Designing a minibinder against an Archelosauria galectin

The target is a galectin from Archelosauria.

Target sequence: MGKEAEGLQEKDIESRGEQSRPGGRSQVLHGNQPTRPFPEEPSHWQEKFEIFNLDMKTGDTLKVKGKISDDADSFSINLGCSSSDLALHFNPRFSESVIVCNSRCSKAWQTEHRDNHLCFSKGSTIKVIIEMLADKFQVKLPDGHEVEFPNRHCYNKISYMSVKGGFRVTSFKLD

Starting binder: QPKKKRVTIILPDGEVVTMEFPEGQPTLTEENKRKLAKVGLDISPAALFRSKNLKIIPERSPSNQ

The predicted pose of the binder on its target:
Amino acid sequence: MGKEAEGLQEKDIESRGEQSRPGGRSQVLHGNQPTRPFPEEPSHWQEKFEIFNLDMKTGDTLKVKGKISDDADSFSINLGCSSSDLALHFNPRFSESVIVCNSRCSKAWQTEHRDNHLCFSKGSTIKVIIEMLADKFQVKLPDGHEVEFPNRHCYNKISYMSVKGGFRVTSFKLD
Amino acid sequence: QPKKKRVTIILPDGEVVTMEFPEGQPTLTEENKRKLAKVGLDISPAALFRSKNLKIIPERSPSNQ
């Protein structure tokens, strides 16, 4: 038994949008048991803000403003083509004092990039500016520092965005 | 003939707000501005205008974060 529940590797559960390892729809014991007896019906348990059919292309800049909850452990801004396929997962973690970035392909997280320049705090209102280039994303933090993350799968268009965790979006601007 | 673009916003109570406009003409009516204001989300016209069938599900009450 025990092991497919190794969803323990989901260190930052909120960034994955799933809280447990529920049953898959295959009756095979692969841990894709969604059982998700707590399915994702309550959308705020997984994504607090979602945009579908976004048309962000190479060269575009996305400006996201929002309020960080006073008690947030982390939040994430996610860009890709679906919740399962993300070109950029931008995940500030206050509990670890780090910004983690990653990509996701077919629900599988890839190799993390970590940046220790966490220049904003819980409870604040911030704006982050995300520029999409052909080979990378650049995320400009409130103090002007840029976090870079490679465009590992050569996305030329982002059609999905979500926000998870303790960040309430108040402004969304695409240029 | 220009195609229409469509923006769909799903309000917290499940109501669906749909706005349509001709592709290439980023004009918001006063009615559509009021609908956006009810969502409490400041969205640039360019974001609304560039996407076909843009769909936004905004955050509900922050009581649950």

Every structure and binding outcome here is predicted by computation, and none has been measured.

Problem: Could L41->K, R50->D and L54->I give the binder a tighter hold on the target?

Solution: No, a looser hold is predicted. In the starting binder, L41 rests against the target's F49, V169 and T170, R50 forms a salt bridge with target D60, and L54 touches target I51. The variant has no reliable pose, and the blame can't be divided among its substitutions. The starting binder remains the current lead.

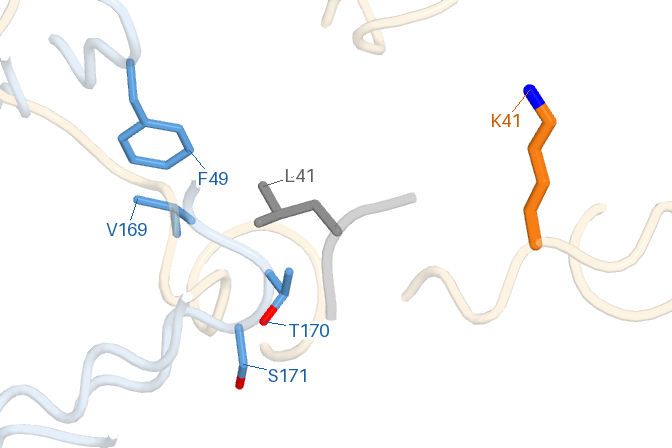
L41->K laid onto the earlier pose near target F49, V169 and T170, with the old side chain gray, the new one orange and target residues blue. Only one of the repeated predictions is pictured each time, with dashes for its possible hydrogen bonds; the description keeps to bonds found in a majority of the models.

Problem: Do L11->Q, A47->V and K52->P strengthen or weaken the complex?

Solution: They are predicted to strengthen it. On the binder's second helix, A47 reaches only target F172, whereas valine also meets K173 and L174. Binder position 11 makes no lasting contact either way, and P52 gives up a faint touch on target N53. Fuller packing by valine is a plausible cause, though it isn't tested alone. All three substitutions enter the current lead.

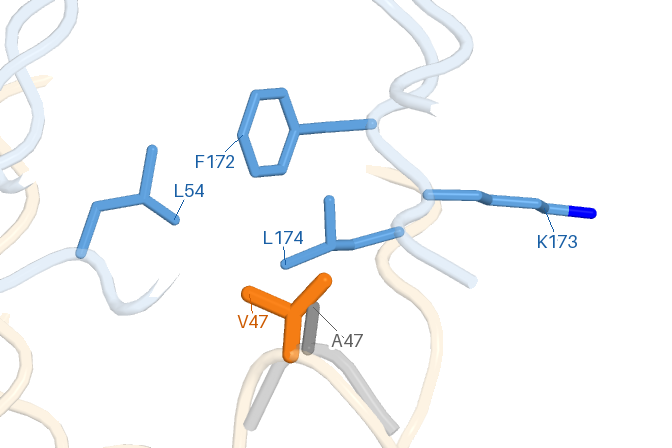
A47->V beside target F172, K173 and L174.

Problem: Can I order R50->K without worrying about losing binding?

Solution: No, predicted binding drops. Lysine keeps the salt bridge to target D60 but loses arginine's hydrogen bond to the D55 backbone and its packing on L174. New contacts from binder S51 to target L54 and D55 don't compensate. Charge alone seems insufficient here, so R50 stays.

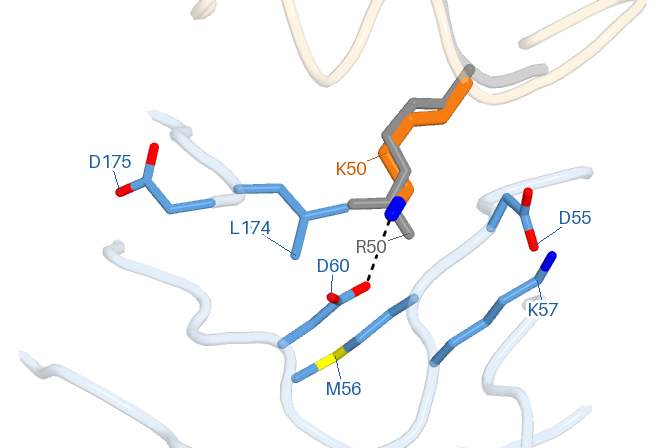
R50->K near target D55, D60 and L174.

Problem: Are L41->F, I43->H and S44->E expected to increase affinity?

Solution: No, a large decrease is expected, and the design is dropped. Binder L41 and I43 lie on the third strand, with I43 just grazing target F172. In the following loop, S44 hydrogen-bonds to the backbone of target F172 and L174. Bulkier side chains may crowd this stretch, but without a dependable pose the cause stays open.

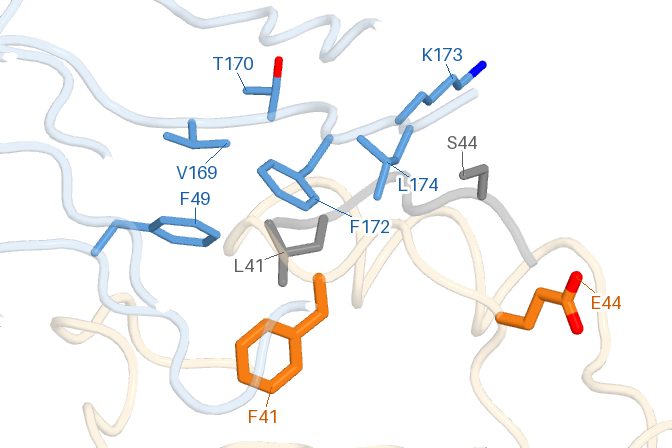
S44->E and L41->F laid onto the earlier pose near target F49, V169, F172 and L174.

Problem: Is binding gained or reduced with N53->E?

Solution: Gained, according to the prediction. This residue on the binder's fourth strand hydrogen-bonds through its backbone to the target's own N53, both before and after, so the contacts don't explain the gain. E53 joins the current lead.

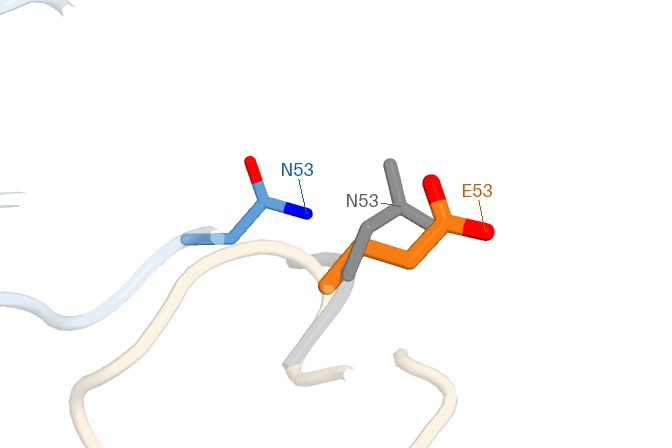
N53->E beside target N53, with the old binder laid onto the new pose.

Problem: Would the L41->K variant be preferred over the current lead for engaging the target?

Solution: No, the current lead is predicted to bind better. Lysine still touches target F49 and hydrogen-bonds to the V169 backbone, but the pose shifts and packing on V169 and T170 disappears. Its positive charge also lands near target R168. This patch appears to prefer leucine, which is kept.

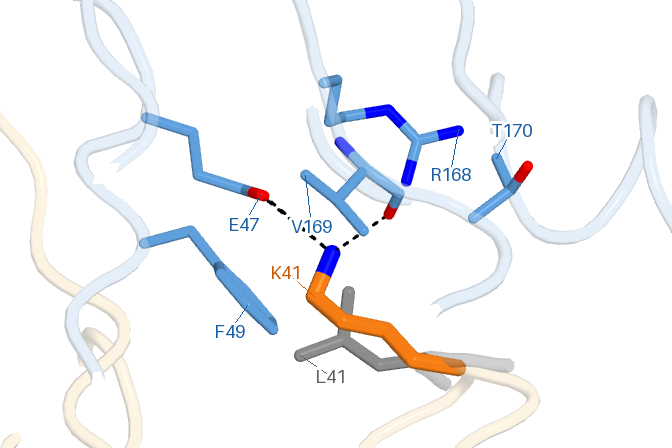
L41->K near target F49, R168, V169 and T170, with the old binder laid onto the new pose.

Problem: Could A46->S, V47->I and R50->E give the binder a tighter hold?

Solution: No, the modelled hold is far looser. All three binder residues sit on the second helix and touch target L174, A46 only lightly. The variant has no trustworthy pose. Glutamate at 50 would face the target's acidic D55 and D60, making repulsion a reasonable suspect, though the other substitutions may contribute. None is kept.

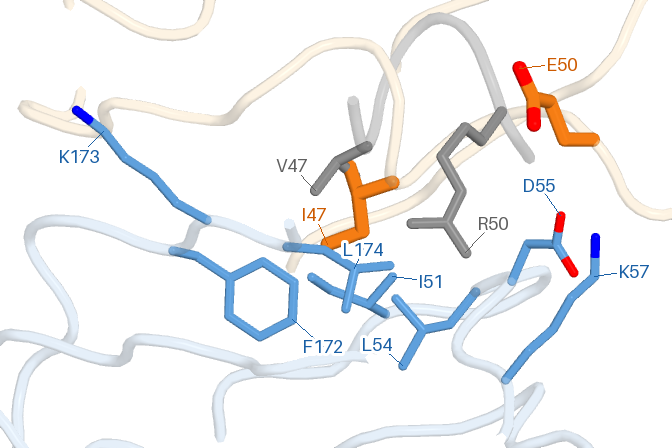
V47->I and R50->E near target D55, F172, K173 and L174.

Problem: Does L54->E strengthen or weaken the complex?

Solution: It weakens the predicted complex greatly. Binder L54, on the fourth strand, only brushes the target from I51 to L54, yet replacing it leaves no convincing pose. A charge is probably costly in these largely nonpolar surroundings. Leucine stays.

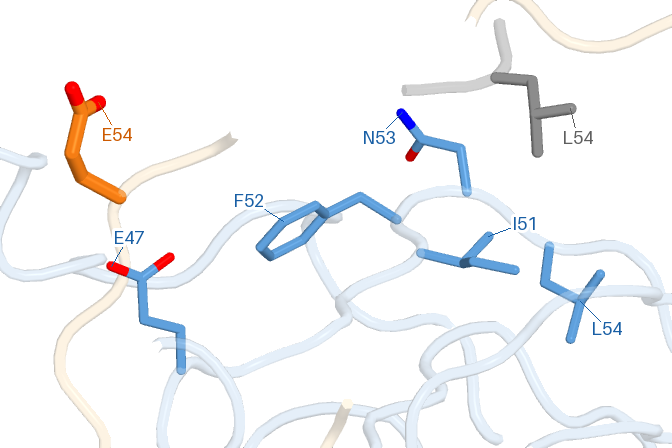
L54->E laid onto the earlier pose near target I51, F52, N53 and L54.

Problem: Can I order E59->D without worrying about losing binding?

Solution: Yes, predicted binding holds about steady. Both acids lie against target R168 from the binder's fourth strand. The shorter aspartate adds hydrogen bonds to the backbone of target F49 and V169, with no clear benefit. The current lead keeps E59.

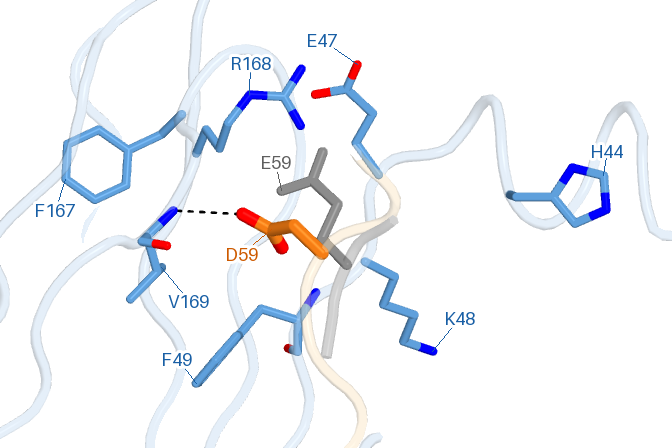
E59->D near target F49, R168 and V169.

Problem: Are D42->K, I57->L and P62->M expected to increase affinity?

Solution: No, a steep decrease is expected, and no reliable pose emerges. Binder D42 pairs its backbone with target T170 and F172 and forms a salt bridge with K173. Binder I57 pairs with target E50 and leans on F52, while P62 has no stable contact. Lysine at 42 would turn attraction to K173 into repulsion, a likely but unproven cause. The design is set aside.

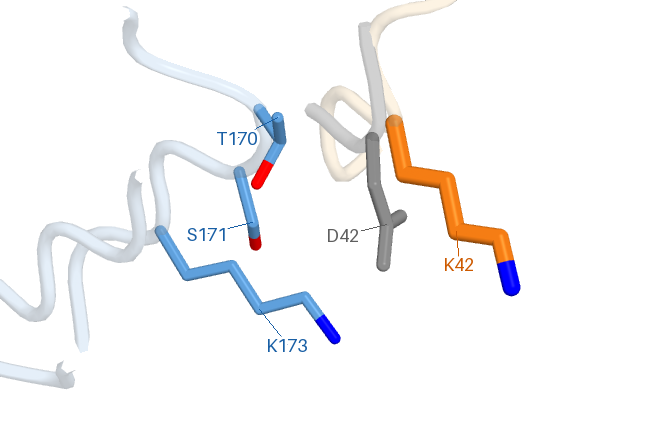
D42->K laid onto the earlier pose near target T170, S171 and K173.

Problem: Is binding gained or reduced with R50->I?

Solution: Predicted binding is sharply reduced. Isoleucine still touches target D55, but the hydrogen bond to its backbone, the D60 salt bridge and the L174 packing all vanish as the pose moves. Together with the milder loss for lysine, this suggests that arginine's charge and reach both matter. R50 remains.

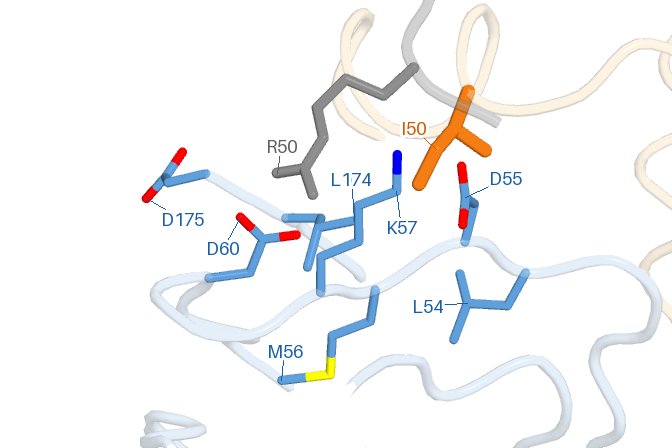
R50->I near target D55, D60 and L174.

Problem: Would the P58->M variant be preferred over the current lead?

Solution: Yes, it is predicted to bind far better. On the binder's fourth strand, proline hardly reaches target K48 and F49, whereas methionine packs against F49. The pose shifts, bringing binder R60 onto target W45, although R60 and E59 now lie near like charges on target R168 and E50, respectively. Proline lacks a backbone NH and fits strands poorly, so removing it may help as much as the new packing. M58 is carried forward.

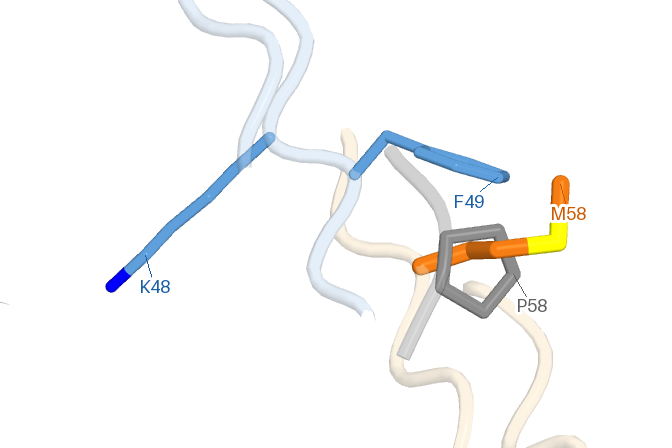
P58->M beside target K48 and F49, with the old binder laid onto the new pose.

Problem: Could P26->E give the binder a tighter hold?

Solution: Yes, a tighter hold is predicted. Neither residue makes steady contact with the target from this binder loop, so the interface offers no explanation. E26 enters the current lead.

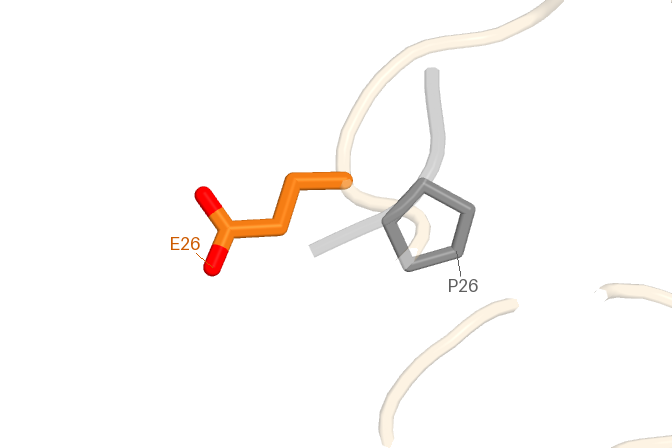
P26->E with the old binder laid onto the new pose and no target residue close enough to draw.

Problem: Does L54->W strengthen or weaken the complex?

Solution: It weakens it greatly in the model. Tryptophan keeps leucine's contact with target I51 and adds one with target L54, but binder A46 loses its packing on target L174. The large ring may push the nearby helix out of place. Given the glutamate result, both size and nonpolar character seem to matter, and leucine stays.

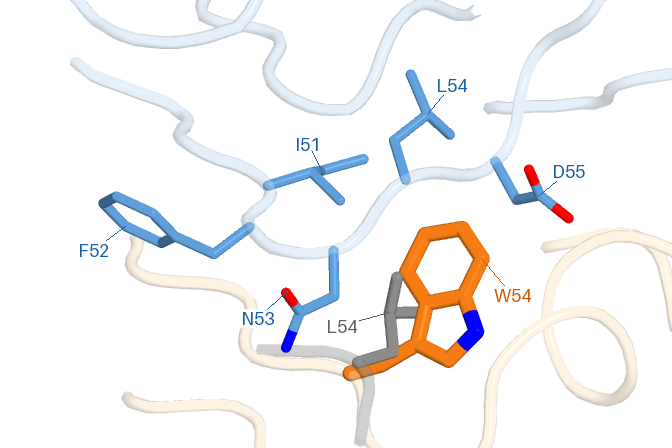
L54->W near target I51 and L54.

Problem: Can I order D42->E, S61->N and S63->N without worrying about losing binding?

Solution: Yes, binding is expected to stay about level. Binder E42 preserves the backbone pairing with target T170 and F172 and the salt bridge to K173, and N61 still pairs with target Q46. Binder N63 loses serine's contacts with target H44 and W45, at no evident net cost. The current lead is unchanged.

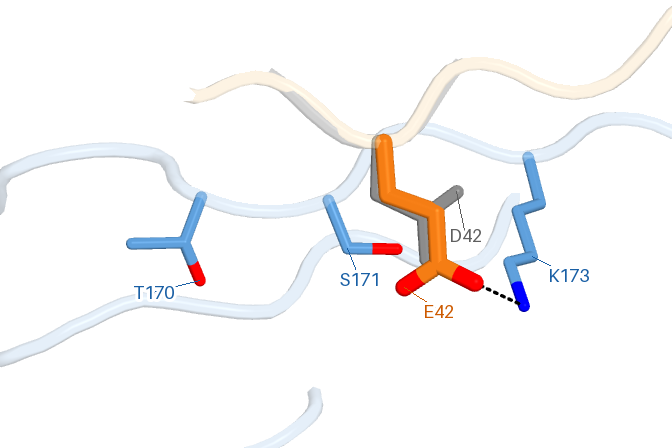
D42->E beside target T170, S171 and K173.

Problem: Is N64->A expected to increase affinity?

Solution: No, little change is expected. Neither side chain holds on to the target from this spot in the binder's tail, and N64 is retained.

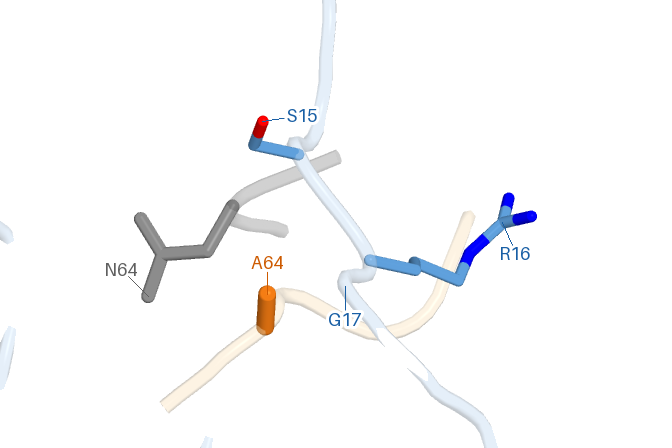
N64->A near target S15, R16 and G17, with the old binder laid onto the new pose.

The best design overall carries L11->Q, P26->E, A47->V, K52->P, N53->E and P58->M. It has a confidently modelled interface and is predicted to bind far better than the starting binder.

Final binder: QPKKKRVTIIQPDGEVVTMEFPEGQETLTEENKRKLAKVGLDISPAVLFRSPELKIIMERSPSNQ

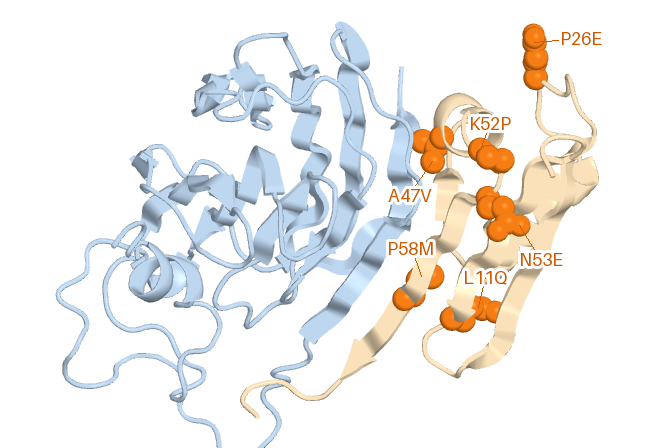
The final complex, with the target pale blue, the binder pale orange and side chains that differ from the start as orange spheres.

The predictions favor a binder that pairs its backbone with two stretches of this target. Binder positions 42 and 44 run along target T170 to F172, while 55, 57, 59, 61 and 63 follow target F52 back to H44. Nonpolar side chains support that pairing: binder L41, I56 and M58 against target F49, L54 against target I51, and probably V47 against target F172 to L174. Binder position 50 is best as arginine, reaching target D55, D60 and L174, and either acid at 42 can meet target K173. Glutamates at binder 26 and 53 are also favored, for reasons the contacts don't reveal.

The predictions argue against lysine at binder 41, replacing arginine at 50, glutamate or tryptophan at 54, and proline at 58. A positive charge at 42 also looks risky, though it appears only alongside other substitutions.